Researcher: At the centre of this site is a phenylalanine on a target helix, surrounded by aromatic side chains from a 68-residue minibinder. The target is cytokinin riboside 5'-monophosphate phosphoribohydrolase.

Target sequence: MNKRKVIPSLRSLADQERATAKKARASWQMFTIMAEFIEATEYLSEIRPAVSIYGSARLKPDTPHYKLAAQIARKLSDAGFAVISGGGPGIMEAANKGAHAGKAPSVGLNIELPHEQAGNHYQDISLRFRHFFTRKVTFVKNSDAVIVMPGGFGTLDELSEVLTLIQTKKSRLVPIILVGSEFWKGLLQWFRDQLIPMGLINPEDMNLMQVIDDPDQVLDAVLAFYEDSGEEEGSDDEGHPPRPDEDRMFYL

Starting binder: MRLDRRDEDELLRELRRIFRRYESGDTGGALIEFLAMFDRYFDRFSDNFRNRREFFYFLYRLFANSDR

The two are predicted to dock like this:
Amino acid sequence: MNKRKVIPSLRSLADQERATAKKARASWQMFTIMAEFIEATEYLSEIRPAVSIYGSARLKPDTPHYKLAAQIARKLSDAGFAVISGGGPGIMEAANKGAHAGKAPSVGLNIELPHEQAGNHYQDISLRFRHFFTRKVTFVKNSDAVIVMPGGFGTLDELSEVLTLIQTKKSRLVPIILVGSEFWKGLLQWFRDQLIPMGLINPEDMNLMQVIDDPDQVLDAVLAFYEDSGEEEGSDDEGHPPRPDEDRMFYL
Amino acid sequence: MRLDRRDEDELLRELRRIFRRYESGDTGGALIEFLAMFDRYFDRFSDNFRNRREFFYFLYRLFANSDR
């Protein structure tokens, strides 16, 4: 596997040129946001097919879900999928570690925080985002599947965002796989007990998600989702083609 | 210069228009328009720039050096 260098950020250039005059700050804000998108496009233009893995920043390497995430990432990578994580510790690290050992690129979309420097050490491509928004859009644009490991509020935020984008047709259909059935069962039951009866989601919205515990079945589920899209020629408009960026612009 | 003056003036007019939209409060619309403009002109000037990063730096400098 070829290692790819961390590339100097257009964001850093814009920051260095930022004047102290407050009236110029709005134009540099626009340019710094655009710099993040342009840089991401430059280094991720050939990345697909790709799978994002979300999960806890807190799980240690010796925990079962850390090891499971690394296994899943390795299997996806060996099957030709780039693996994208948030670039931090915990499950993000496990995803990058598994992919780094595999055949396809390991990608980290790191958030730049005060006093923090580098993401985990297993990224073949490492991008840095000053803005949470641009990082989220980059995940959505580049993911052909989403794997959600156990995690906290940040993981739930990411899960709910992808569900909302698909439900409202602001993003194409992709497989969403929840790993860790014991972890997720309470949340899914809560959706069934509260959201559906109150009419807050439709019963069929539960079909956007699959719950899978076995790493091989995770890979199989991703592959099965796309098996029909490569040969469809008729008027079957089911959105099978994996084109995440065709007509879906981010919304601000 | 990598582009002739006519092309530079066209790009600067577009950048100024998009930035005025950004300043007026339609930040989302302006960002989307910037991306569309960027892709269109990068394709048009693909022989003049090695990659998107180089073209972005060109736009940044063009805008920064303009009279305000």

Modeller: That phenylalanine is the target's F31. Every structure here, and every rise, fall or tie in binding, is a computed estimate rather than a measurement.

Researcher: Is Y60W, in the binder's third helix, favourable or unfavourable for binding?

Modeller: Favourable, by prediction. The tyrosine lies against the target's W28 and F31. Tryptophan keeps both and also reaches T32, so its larger ring probably covers this patch better. This design becomes the current lead.

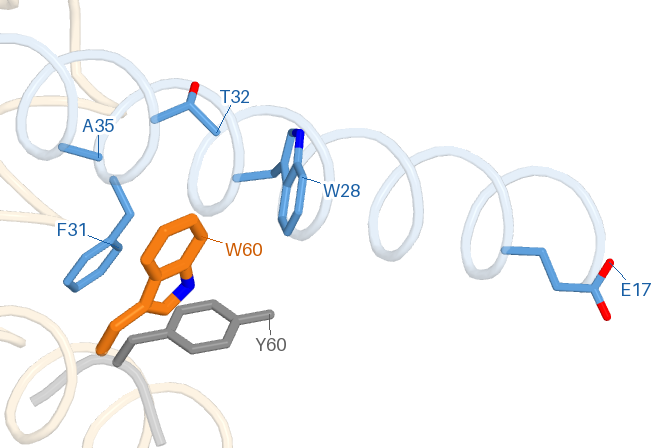
Y60W near the target's W28, F31 and T32, with the old side chain gray, the new one orange and target residues blue. These views use one predicted model apiece and draw its polar contacts as dashes; some don't hold up in repeat predictions, and the text doesn't count them.

Researcher: Say we add L31K and R53K. Gain, loss or no real change?

Modeller: A large predicted loss, with no reliable binding pose. In the lead, L31 on the second helix rests against the target's I33 and M34, and R53 on the third forms a salt bridge with the target's E39. Putting a charge on a hydrophobic patch seems the harsher mutation, but neither is isolated.

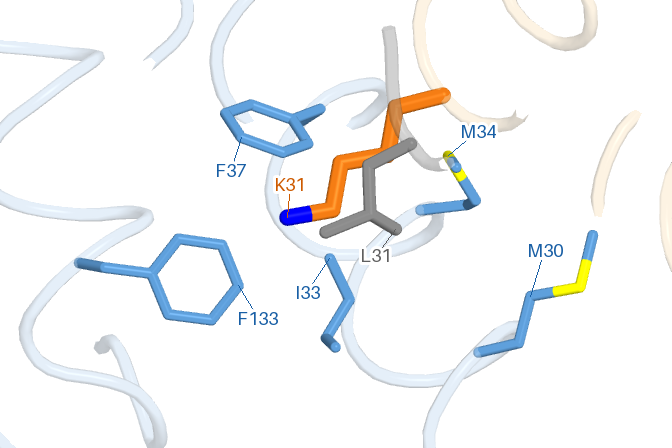
L31K beside the target's I33, M34 and F37.

Researcher: Does the Y22Q and L31S design gain or lose affinity?

Modeller: It is predicted to lose heavily and cannot be placed with confidence. The lead's Y22, on the first helix, covers the target's A26 and M30 and hydrogen-bonds to Q29. Both replacements are smaller and more polar, which probably strips away hydrophobic contact.

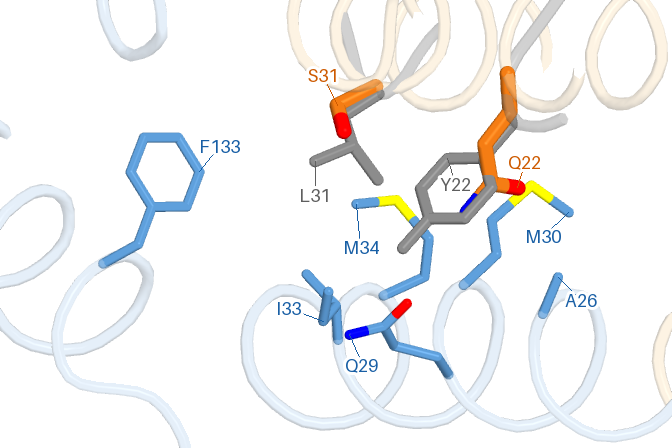
Y22Q and L31S laid onto the earlier pose, near the target's A26, Q29, M30 and M34.

Researcher: Can F34K out-bind the current lead?

Modeller: No, it falls far short in the prediction, with no dependable pose. The binder's F34, on the second helix, nestles among the target's M30, F31 and M34. Lysine likely fails because it replaces a broad ring with a charge that these nonpolar neighbours cannot compensate.

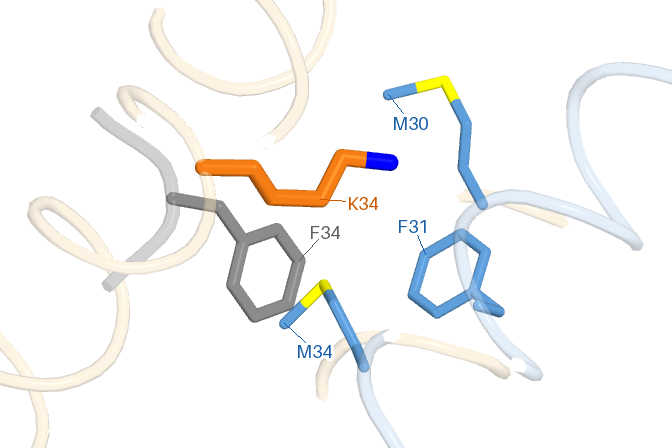
F34K among the target's M30, F31 and M34.

Researcher: Would F63P help or hurt?

Modeller: It is expected to hurt badly, and the pose becomes uncertain. F63, late in the third helix, leans on the target's F31. Proline removes that ring and lacks the backbone NH a helix needs, so lost contact and distortion could both contribute.

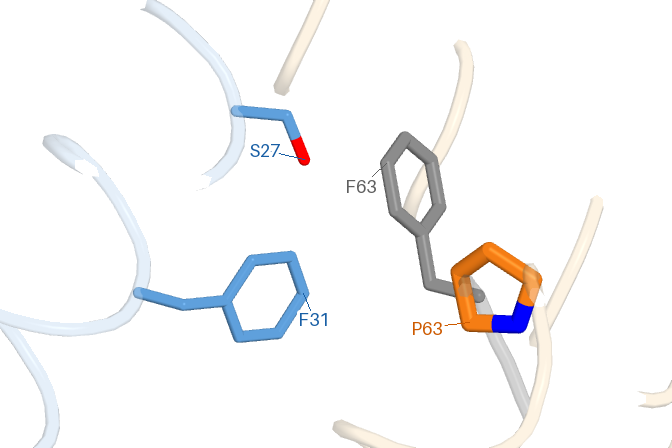
F63P laid onto the earlier pose, near the target's S27 and F31.

Researcher: Suppose we put G28E and D39E into the second helix. What happens to binding?

Modeller: A large computed gain. Neither original residue has a steady target contact. Now the binder's E28 lies against the target's F133, and its E39 forms a salt bridge with K141, plausibly through glutamate's extra reach. The binder's I32 also meets F133, although W60 leaves the target's W28 and R53 loses contact with the target's E39. The mutations share the credit and both enter the lead.

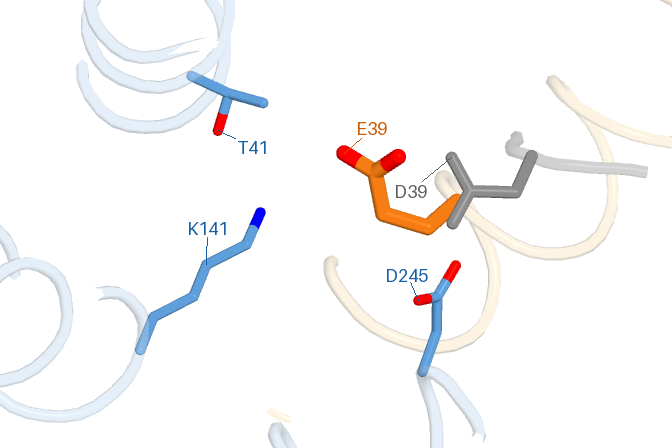
D39E near the target's T41, K141 and D245.

Researcher: Is affinity higher or lower with Y22I and L31M?

Modeller: Much lower, as modelled, and no trustworthy pose emerges. Isoleucine cannot make Y22's hydrogen bond to the target's Q29, and flexible methionine may fit less well than leucine against the target's I33, M34 and F133. Staying hydrophobic is apparently not enough for this pair.

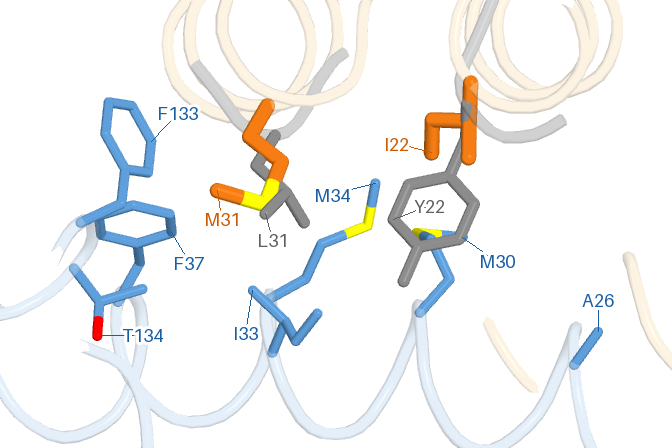
Y22I and L31M near the target's A26, M30, I33, M34 and F133.

Researcher: Can Y22L with A36L beat the lead?

Modeller: No, it is predicted to fall short. L22 keeps the target's A26 and M30 but loses the bond to Q29. On the second helix, L36 reaches the target's K170, Y251 and L252, where alanine had no steady partner. The pose shifts, and the binder's F19 leaves the target's K23 and A26. The new contacts may come at the expense of the existing fit.

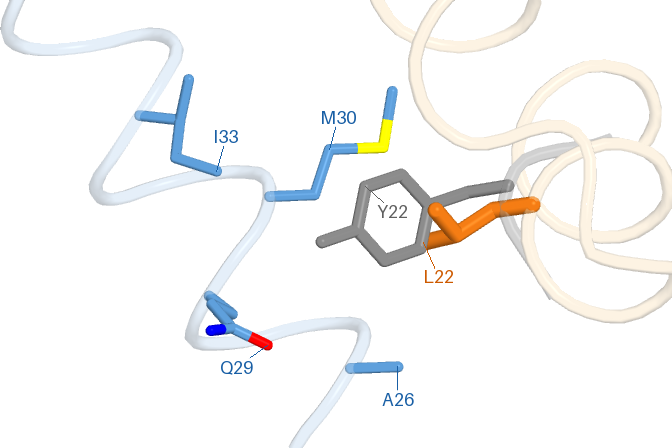
Y22L beside the target's A26, Q29 and M30.

Researcher: Are E28I and F63Y together favourable or unfavourable?

Modeller: Strongly unfavourable, by prediction. The binder's position 28 trades the target's F133 for L252, while Y63 still touches the target's F31. On the first helix, F19 slips off K23 and A26, and Y22 loses its bond to Q29. That rearrangement may be the cost, though either mutation could cause it.

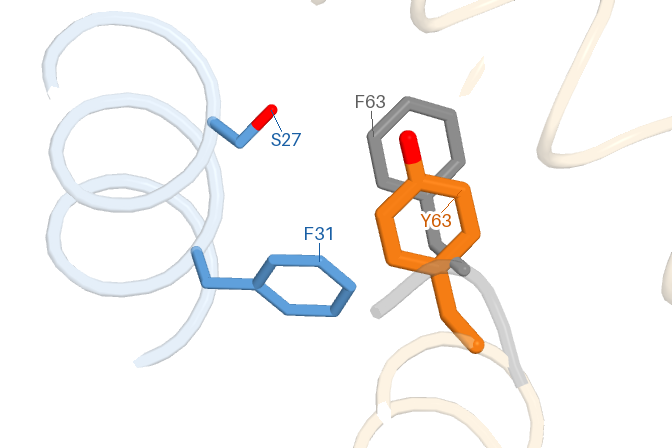
F63Y near the target's S27 and F31.

Researcher: Say we introduce I32Y and R52Q. Gain, loss or neither?

Modeller: A predicted gain. On the second helix, I32 touches only the target's F133. Tyrosine adds V137 and L165 and hydrogen-bonds to E161, a sensible match for a hydrophobic patch with an acidic edge. On the third helix, R52 contacts the target's T41 and E42, with a backbone hydrogen bond to the latter, whereas glutamine only grazes them. The binder's E28 also gains a salt bridge to K136. Tyrosine looks the likelier contributor, but is not isolated, and both mutations join the lead.

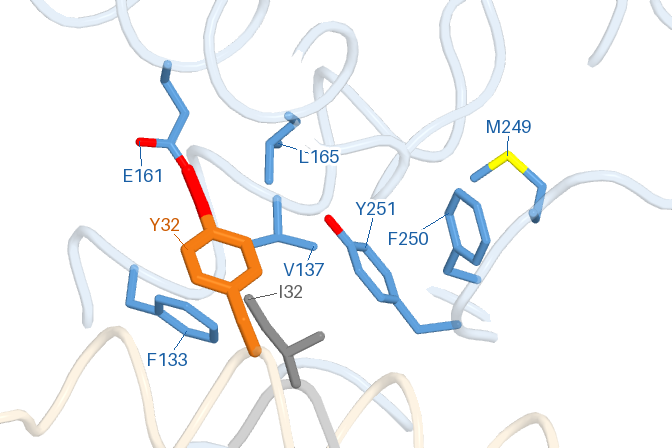
I32Y among the target's F133, V137, E161 and L165.

Researcher: Does a design with L31D and A36Y gain or lose affinity?

Modeller: It loses a great deal of predicted affinity. Aspartate keeps the target's I33 and F133 but gives up M34, and its charge probably suits these neighbours poorly. The binder's A36 brushes the target's F250 and Y251, while tyrosine finds no steady partner.

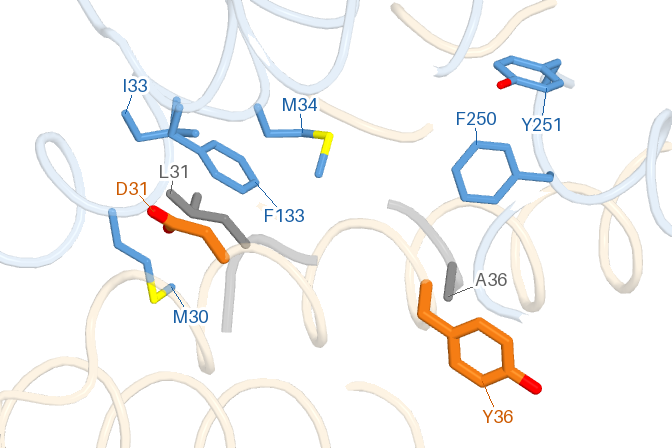
L31D and A36Y with the target's I33, M34, F133, F250 and Y251.

Researcher: Could L15F, in the first helix, outdo the lead?

Modeller: No, its modelled binding is weaker. Leucine only skims the target's F31, while phenylalanine presses against both M30 and F31. But the binder's F19 loses M30, so the new ring may simply displace a useful neighbour.

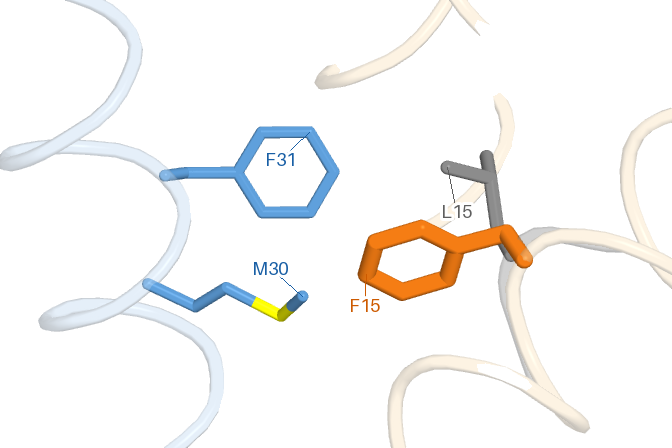
L15F beside the target's M30 and F31.

Researcher: Is D43E good or bad for binding?

Modeller: Neither; it looks neutral in the prediction. Neither acid makes steady contact with the target from this spot on the second helix, and the charge is unchanged. The lead keeps D43.

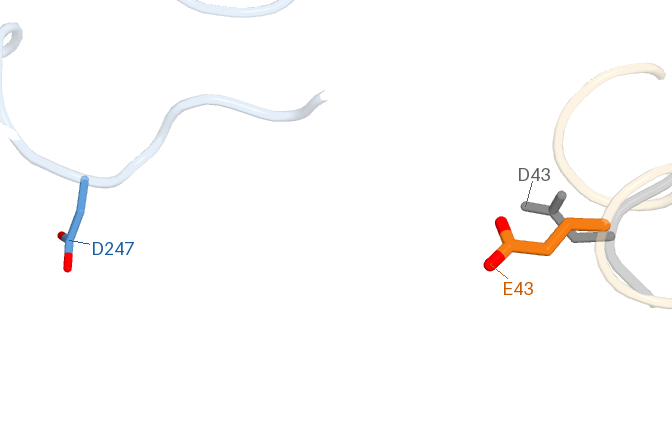
D43E with the target's D247.

Researcher: Suppose the binder takes L31S and E39G. Gain, loss or no change?

Modeller: A large computed loss. Serine keeps the target's F133 but loses I33 and M34, probably because it is too small to span them. In the current lead, the binder's E39 sits near the like-charged D247 of the target. Glycine removes that pairing, but makes no steady contact and may loosen the helix.

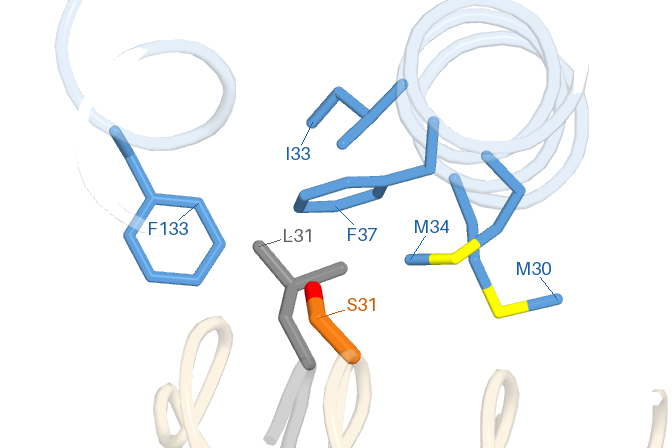
L31S near the target's I33, M34 and F133.

Researcher: With F34E and E39Q in the binder, does affinity rise or fall?

Modeller: It is predicted to fall sharply. E34 keeps the target's M30 and M34 but loses F31, and the binder's L31 and L35 both come off M34. Q39 picks up the target's F250. As with lysine earlier, a charge at position 34 seems to disrupt the hydrophobic centre, though glutamine may contribute.

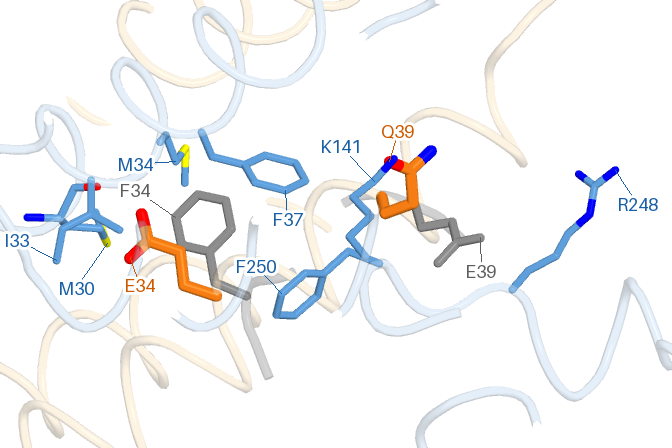
F34E and E39Q with the target's M30, M34 and F250.

Researcher: Can the binder's E39V out-bind the lead?

Modeller: No, the prediction puts it behind. Valine removes the like charge near the target's D247 and makes only glancing contact with R248. The contacts don't explain the loss, though valine's poorer fit in helices could matter.

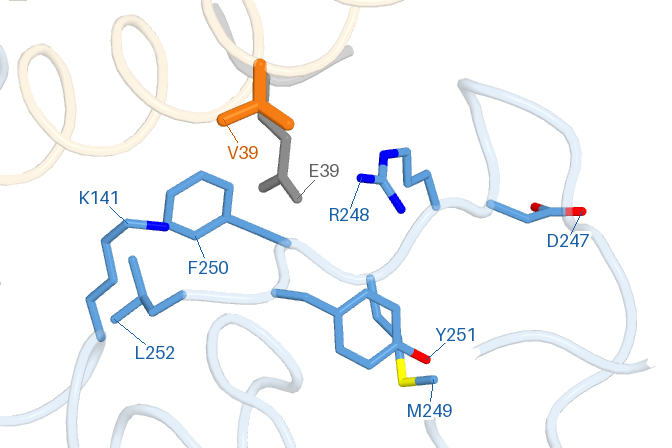
E39V near the target's K141, D247 and R248.

Researcher: Which design is best overall?

Modeller: The one combining Y60W, G28E, D39E, I32Y and R52Q. It has a confidently modelled interface and is predicted to bind far better than the start.

Final binder: MRLDRRDEDELLRELRRIFRRYESGDTEGALYEFLAMFERYFDRFSDNFRNQREFFYFLWRLFANSDR

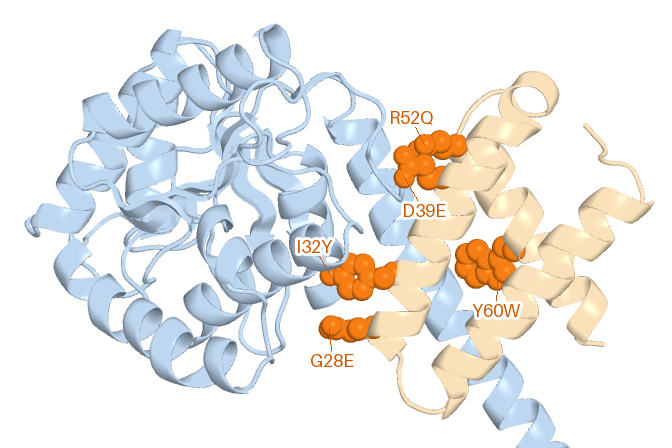
The final complex, with the target pale blue, the binder pale orange and side chains that differ from the start as orange spheres.

Researcher: So what does this target want from a binder?

Modeller: The predictions favour a hydrophobic face over the target's M30, F31, I33 and M34. The binder supplies aromatic rings at F19, Y22, F34, F56, W60 and F63, and leucines at 31 and 35, while F38 covers the target's I38. The single mutations support phenylalanine at 34 and 63 and tryptophan at 60. The support for L31 and Y22 comes only from paired mutations.

Around the target's F133, the predictions favour the binder's Y32, whose ring and hydroxyl both find partners, and E28, which pairs with K136. The binder's R53 bridges to the target's E39 and E42. Glutamate is also preferred at the binder's position 39, although its bridge to K141 does not persist.

They disfavour charge at the binder's 31 or 34, a small polar residue at 31, proline at 63 and extra bulk at 15. Larger residues at 36 appear only in weaker designs. A new contact seems worth having only when the existing hydrophobic fit survives.